User: The target is a response regulator receiver protein from Spirosoma, possibly just one domain of it, and the binder is an 89-residue minibinder.

Target: MSQDQQKNWMMVVEDQVDAWLLLKGALRRTLPHVLTVDASNGPTALSYLHGCLVERRPLPRMILMDLYMPALEDGLKLLHTLKEPASAYSHLPVVVMSSSTDPRDRQHVTQRGSSYLTKPLSYSDWDSFMASIDRHWNESLTIPPV

Starting binder: SKTYEIEKSLVEVALELFESLERRSNSSSSSSSSSSSSSSGSIADEFDADDIARFAEDIIKKLKANNGKGEVEFSPPFVQFLKEFKKSQ

Structure prediction before any mutation:
Amino acid sequence: MSQDQQKNWMMVVEDQVDAWLLLKGALRRTLPHVLTVDASNGPTALSYLHGCLVERRPLPRMILMDLYMPALEDGLKLLHTLKEPASAYSHLPVVVMSSSTDPRDRQHVTQRGSSYLTKPLSYSDWDSFMASIDRHWNESLTIPPV
Amino acid sequence: SKTYEIEKSLVEVALELFESLERRSNSSSSSSSSSSSSSSGSIADEFDADDIARFAEDIIKKLKANNGKGEVEFSPPFVQFLKEFKKSQ
Repeated sequence: MSQDQQKNWMMVVEDQVDAWLLLKGALRRTLPHVLTVDASNGPTALSYLHGCLVERRPLPRMILMDLYMPALEDGLKLLHTLKEPASAYSHLPVVVMSSSTDPRDRQHVTQRGSSYLTKPLSYSDWDSFMASIDRHWNESLTIPPV
Repeated sequence: SKTYEIEKSLVEVALELFESLERRSNSSSSSSSSSSSSSSGSIADEFDADDIARFAEDIIKKLKANNGKGEVEFSPPFVQFLKEFKKSQ
């Protein structure tokens, strides 16, 4: 009975507002008890995470991030910063999502130890996409918070 | 042909969606002070005024980015959503 404070939250990094609105709706339907905080770019996401450290607020249990924000270089920079061994965030599960069809994009992400999800291209793909996010979320809860 | 009409109307459908969200936001006030409320499944229930404002700003930004010369680029999942929204109208 120690869940007086919500400590389990997800950060979502998505630079396109329309994509975020759809994802927010889907997250509320699939994961209705999970608090989400969005950031529209890598620098904003990092600033928020830094604020958590300074103010001793919980870090997110996982980060769901787009790869192109707006360019591949922006997403890879964020991923690299999060996953640096000396980073305070290196233990956080990161799930990268993208509409890209380039297999090298998946390779870049998985080489950094992060999971890669293809964003849904049709209505029927949403169920499997959200099931993958739900699985990653539940897996993140098995990792002790720092 | 049908494909040309669909492409030209995506901005119009997005504007209709925005207007629908704005109407529901303006009229969707708590009818009681209690926390319990009847769920409607309406998309407007998932968004607050800040979300609606961000959506409107995004549409305007996209229209300005090409000086009105190109089609507005929505994300592929959103294009699919707009097509389904239009069919439900």

What is the site like?

Model: One helical stretch of the target presents hydrophobic V17, L21 and L22, acidic D18, small G25, and basic K24, R28 and R29. The site also includes E14 to Q16, loops around Y68 and K119, and the aromatic Y123 and W126. All structures and binding effects here come from computation rather than measurement.

User: The first trial makes two substitutions in the binder, F55M and K83Q. Is that favourable or unfavourable for binding?

Model: Favourable, by prediction, so this becomes the working design. The starting binder cannot be placed reliably on the target, leaving no old contacts to compare. Now M55, in binder helix 2, grazes target L21, while Q83 in helix 3 makes no lasting contact. Flexible methionine may fit better than a rigid ring, but the substitutions are not tested separately.

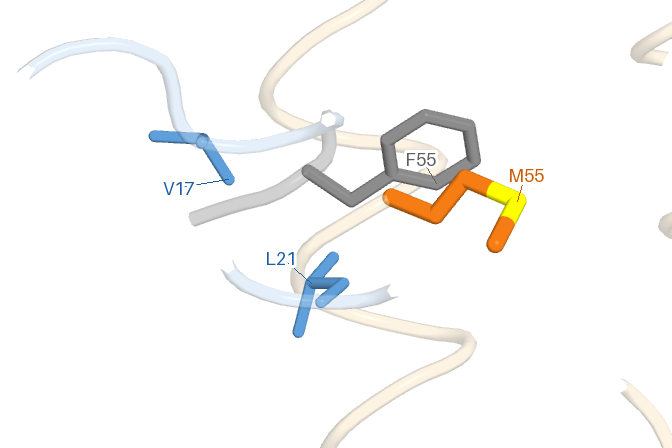
Binder substitution F55M near target V17 and L21, with the old side chain gray, the new one orange and target residues blue. These views use one predicted model apiece and draw its polar contacts as dashes; only those that persist from model to model count as bonds in the text.

User: Suppose F74Y and F78L were introduced. What would happen to binding?

Model: It is predicted to weaken greatly, so neither is kept. Binder F78, in helix 3, rests against target D18 and L22, and F74, in strand 2, just reaches D18. The variant has no dependable pose. Leucine may fill the space less well than a ring, or tyrosine's hydroxyl may be hard to accommodate.

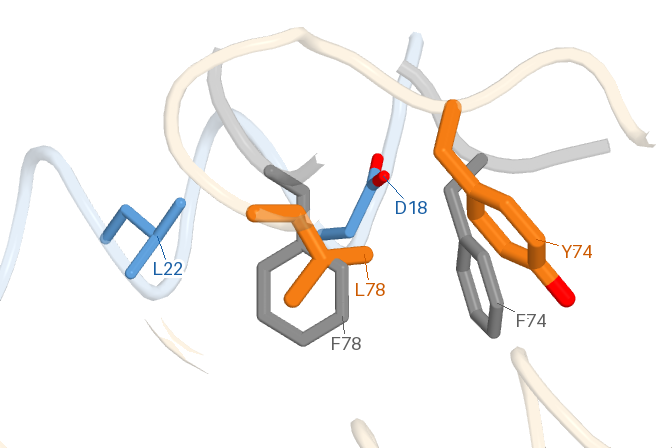
Binder substitutions F78L and F74Y with target D18 and L22.

User: I only have budget for variants that improve binding. Does S32A with D58F qualify?

Model: It qualifies; predicted binding goes up, and both are kept. Binder loop position 32 stays off the target. In helix 2, D58 lay against target V17 with its charge near the likewise negative D18, whereas F58 packs against both. Trading repulsion for packing is the likely benefit. Elsewhere, binder M55 settles onto target L21, F47 meets target G25, and I43 moves from target G25 and W126 to Y123.

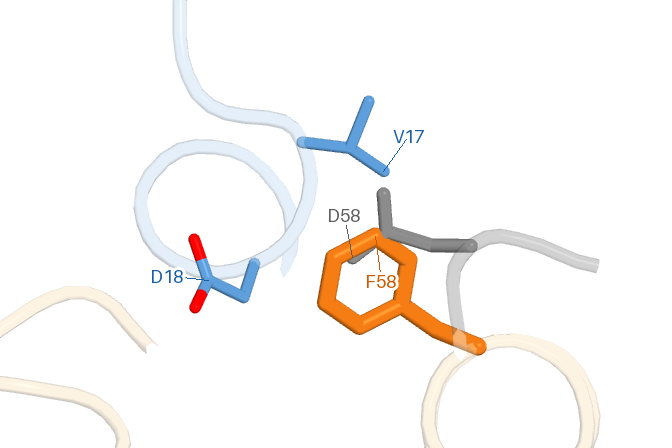
Binder substitution D58F with target V17 and D18.

User: Categorise D48A with F58R: affinity-enhancing, affinity-reducing, or affinity-neutral.

Model: Strongly affinity-reducing in the prediction, so the working design stands. Alanine removes the charge behind the salt bridge from binder loop residue D48 to target R28, and arginine replaces the ring covering target V17 and D18. No reliable pose remains, and either loss could be responsible.

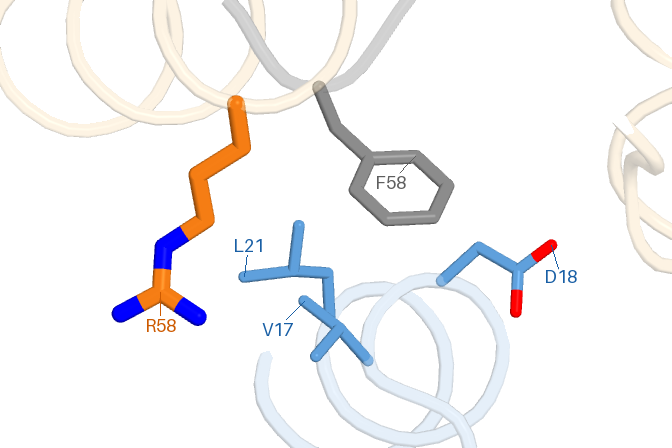
Binder substitution F58R laid onto the earlier design's pose, with target V17, D18 and L21.

User: Describe the change in predicted affinity resulting from F78H and E84W.

Model: Predicted affinity falls sharply, and both are dropped. In binder helix 3, F78 lay against target D18 and L22, and E84 against target Y123; the variant cannot be placed with confidence. Histidine may be too polar beside that leucine, though tryptophan's bulk could also interfere.

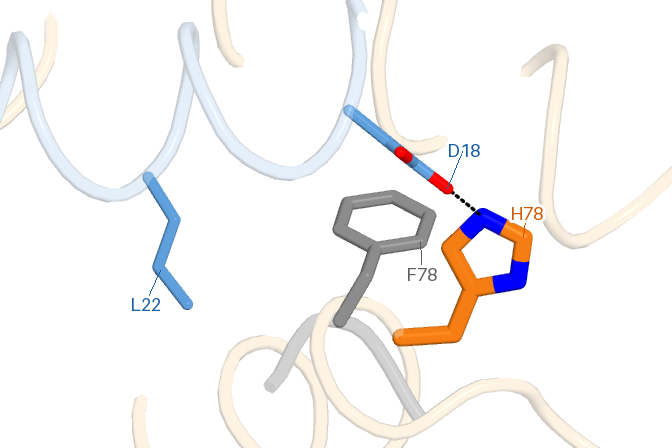
Binder substitution F78H with target D18 and L22.

User: Does the variant with A44L and E46Q still hold onto the target as well as before?

Model: Yes, and it is predicted to hold even better, so both carry forward. Binder loop position 44 has no stable contact either way. Nearby E46 touched target R29, hydrogen-bonding to it through the backbone, and also bonded to target Y123. Q46 instead lies against target G25 and R29, with a backbone hydrogen bond to R28. The neutral amide may seat the loop better, although A44L could contribute indirectly.

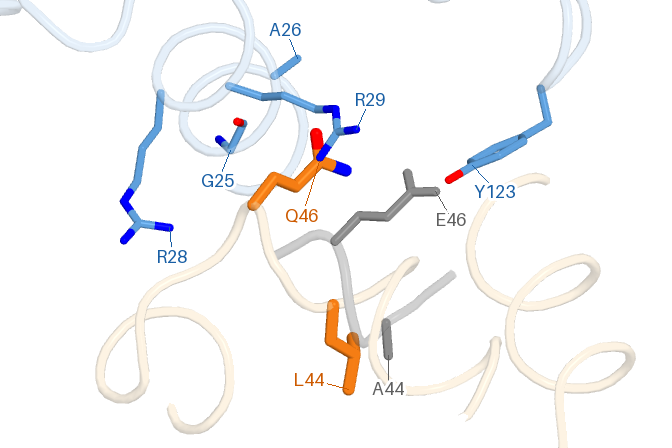
Binder substitutions E46Q and A44L with target G25, R28, R29 and Y123.

User: Is M55F with P77D favourable or unfavourable?

Model: Very unfavourable, as computed, and the pair is set aside. Binder F55 contacts target L21 just as methionine did. In helix 3, P77 only brushed target A19, L22 and W126; D77 presses on A19 and forms a salt bridge with target K119, but approaches the target's negative E14. Binder D51 also exchanges packing against target L21 for a salt bridge with R28. The cost could lie in the ring, the repulsion or both.

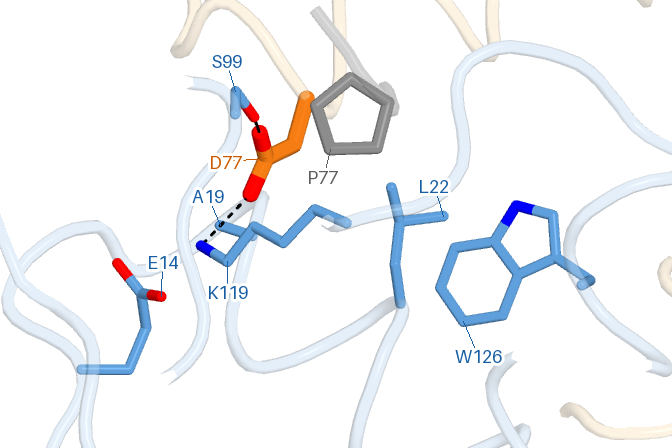
Binder substitution P77D with target E14, A19, L22, K119 and W126.

User: Suppose R54W and M55F went in together. What would happen?

Model: Binding is expected to weaken greatly, so the working design is unchanged. In binder helix 2, R54 touched target L21 with its positive charge near target K24. W54 removes that repulsion and covers target V17 and L21, while F55 stays against L21. However, binder Q46, F47 and D51 lose their packing against target R29, G25 and K24, respectively. Adjacent large rings may disturb the surrounding fit.

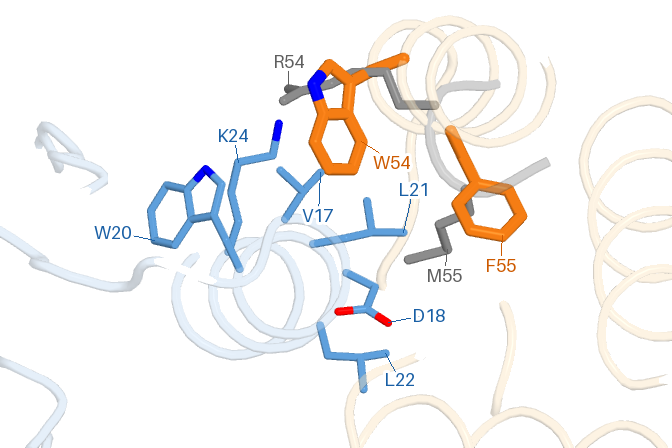
Binder substitutions R54W and M55F with target V17, L21, L22 and K24.

User: Does Q46H with P77D earn a place in my budget?

Model: It doesn't; predicted binding goes down, and neither is kept. Binder residue 46 leaves target G25, R28 and R29 for Y123 and W126. Binder D77 again pairs with target K119 while sitting near E14. The pose shifts, and binder D51 swaps its salt bridge from target K24 to R28. Histidine may pull the loop into a poorer position, but its share is uncertain.

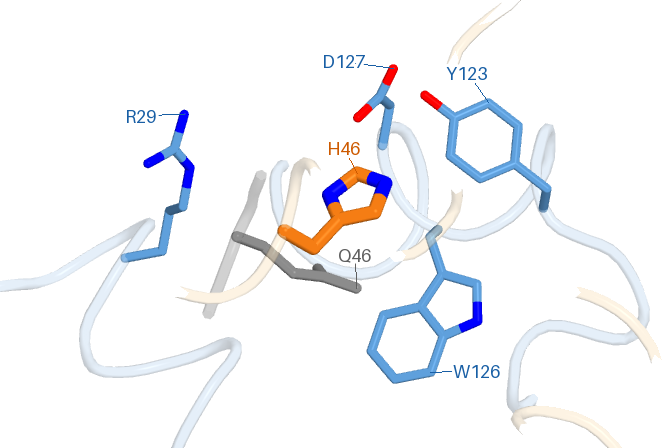
Binder substitution Q46H, with the old binder laid onto the new pose, beside target R29, Y123, W126 and D127.

User: How would you categorise N26R with F85L?

Model: Affinity-neutral, by prediction, so the working design stays. Neither binder position 26 in helix 1 nor 85 in helix 3 holds a contact before or after, which probably explains the indifference, despite some rearranged contacts elsewhere.

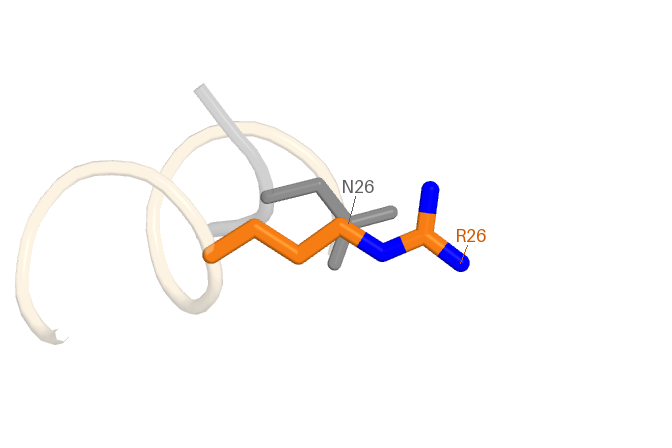
Binder substitution N26R, with no target residue close enough to be drawn.

User: How does predicted affinity change with F47Y and E84A?

Model: Predicted affinity falls steeply, and both are discarded. Binder loop residue 47 still lies against target L22 and G25, and residue 84 still meets target Y123, so these contacts do not explain the drop. Burying a hydroxyl or shortening the glutamate might each carry a cost.

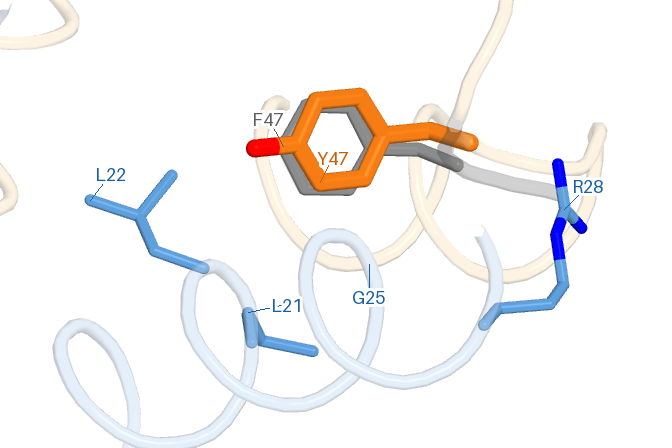
Binder substitution F47Y with target L21, L22, G25 and R28.

User: Does the D48E variant hold on as well as before?

Model: Yes, and better still in the prediction, so it becomes the working design. By this stage binder D48 only skims target R28, whereas E48 lies against it and forms a salt bridge. This lone substitution keeps the charge and adds a methylene, so longer reach from the loop is the likely reason.

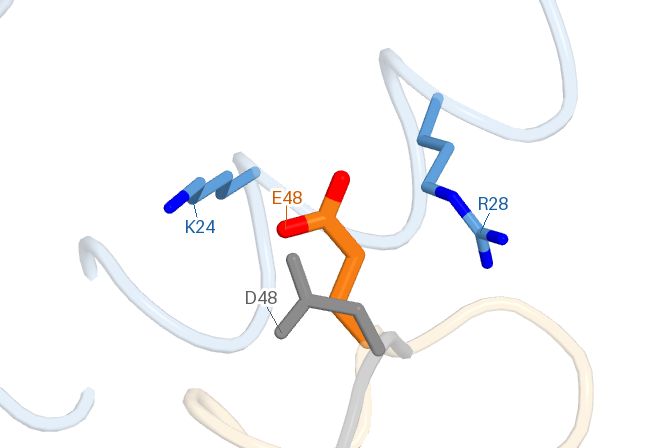
Binder substitution D48E with target K24 and R28.

User: State whether N26R with M55F is favourable or unfavourable.

Model: Strongly unfavourable for predicted binding; neither carries forward. Binder residue 26 stays clear of the target, and residue 55 contacts target L21 in either form. Since N26R was part of a neutral trial, while every variant restoring F55 fares far worse, M55F is the likely cause. The contacts alone do not show why.

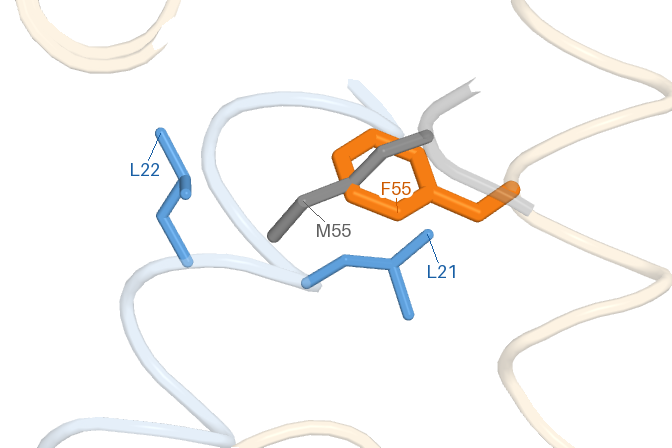
Binder substitution M55F with target L21 and L22.

User: What would happen to binding if F78Y and Q80M were introduced?

Model: It would be expected to weaken a great deal, so both are left out. Binder Y78 remains against target D18 and L22, but adds a hydroxyl. Also in helix 3, M80 keeps contact with target S122 and reaches W126, but loses glutamine's hydrogen bond to the backbone of target L121. Binder D45 and Q46 lose their backbone bonds to target R28 too. Either the hydroxyl or the lost bonds could matter.

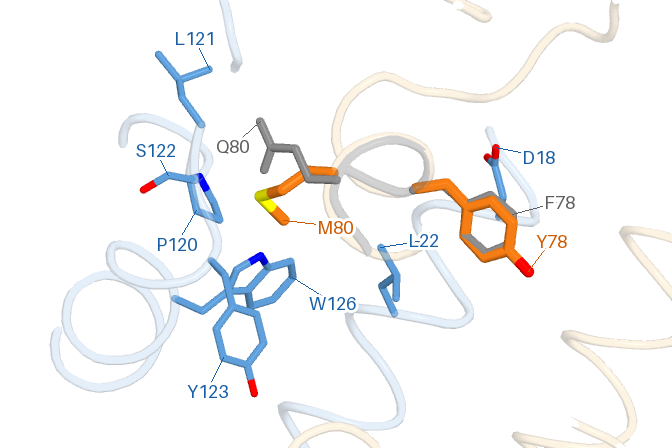
Binder substitutions Q80M and F78Y with target D18, L22, L121, S122 and W126.

User: Does D51W with S75R qualify for my budget?

Model: It doesn't; computed binding drops sharply, and the working design stands. Binder D51, in helix 2, lay against target L21 and K24 and formed a salt bridge with the lysine. Binder loop residue S75 hydrogen-bonded to target D18 through both backbone and side chain. The variant finds no convincing pose, perhaps because bulky replacements cannot reproduce these close polar pairings.

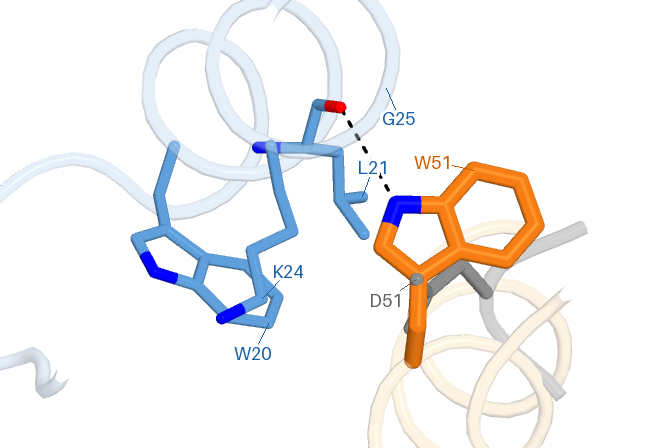
Binder substitution D51W with target W20, L21, K24 and G25.

User: Categorise L17A, R54D and P77D together.

Model: Affinity-enhancing, as modelled, and all three join the working design. Binder position 17, in helix 1, remains off the interface. R54D turns repulsion from target K24 into a salt bridge. Where proline made only glancing contact, binder D77 packs against target K119 and W126 and pairs with the lysine's charge, though still near target E14. Binder S1 also engages target D15, Q16 and Y68, while D45 and Q46 give up their backbone bonds to target R28. The charge reversal is a plausible benefit but is not isolated, and P77D also appeared in two poorer variants.

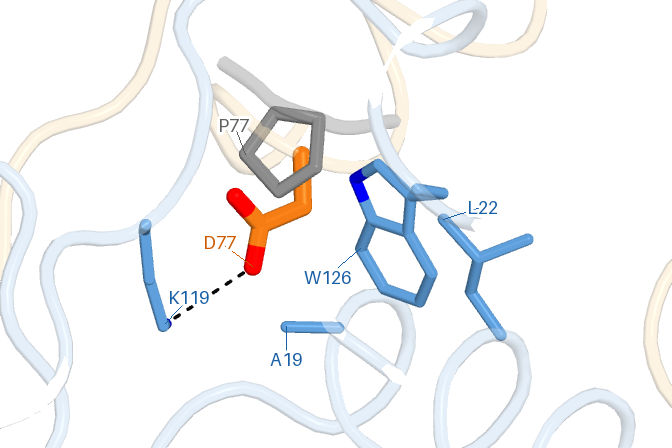
Binder substitution P77D with target A19, L22, K119 and W126.

User: Describe the change in predicted affinity from E16R and Q46R.

Model: Predicted affinity falls, so neither is kept. Binder position 16, in helix 1, has no lasting contact in either form. Binder Q46 touched target R29 and hydrogen-bonded to Y123; R46 keeps that bond and adds a backbone bond to target R29 and a salt bridge with D127. Meanwhile, binder D77 and E84 lose contact with target W126 and S124, respectively. Those losses, or positive charge near the target's arginines, may outweigh the gains.

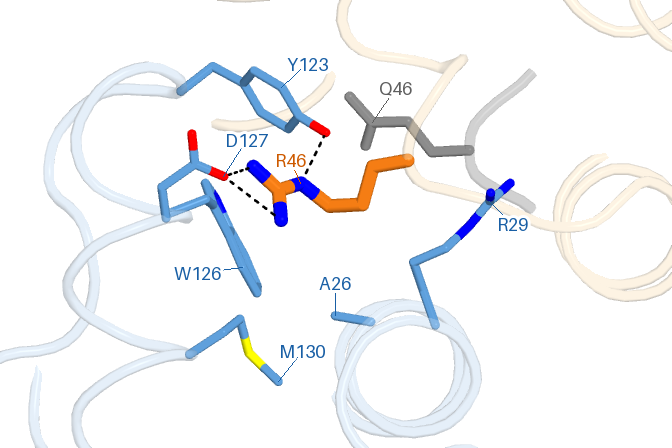
Binder substitution Q46R with target R29, Y123, W126 and D127.

User: Which design is best overall?

Model: The one carrying L17A, S32A, A44L, E46Q, D48E, R54D, F55M, D58F, P77D and K83Q. Its predicted binding is far better than the start's, and its interface is modelled with confidence.

Final binder: SKTYEIEKSLVEVALEAFESLERRSNSSSSSASSSSSSSSGSILDQFEADDIADMAEFIIKKLKANNGKGEVEFSPDFVQFLQEFKKSQ

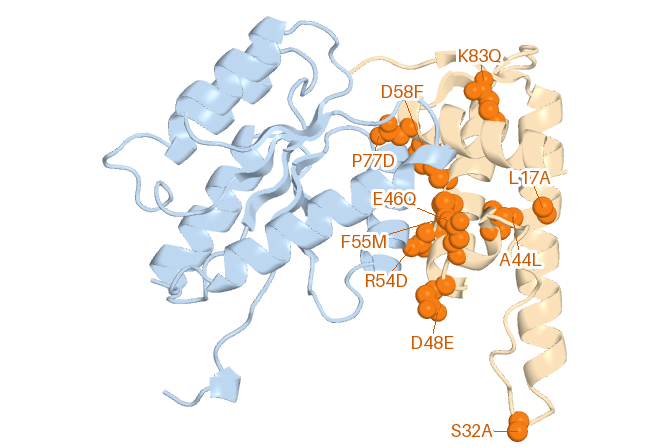
The whole final complex, with the target pale blue, the binder pale orange and side chains that differ from the start as orange spheres.

User: What does this target want from a binder?

Model: The predictions favour a hydrophobic centre built from phenylalanines: binder F58 over target V17, D18 and L21, F47 against target L22 and G25, and F78 against target D18. Binder F81 lies on target L22 and Y123, though it is never varied. At binder position 55, they favour methionine over phenylalanine.

Around that centre, they favour acidic side chains facing the target's basic ones: binder E48 and D51 at target R28, where D51 holds the final salt bridge, D54 at target K24 and, in this combination, D77 at target K119. Neutral polar residues supply hydrogen bonds, from binder S1 to target D15, Q46 to target Y123, S75 to target D18, and Q80 to the target backbone at P120 and L121.

The predictions disfavour variants that replace binder F78, even with tyrosine, or that put tyrosine at 47, tryptophan at 51 or 54, histidine at 46, or arginine at 46, 58 or 75. These lessons come from combined substitutions, so they are firmest where the pattern repeats, at binder positions 55 and 78.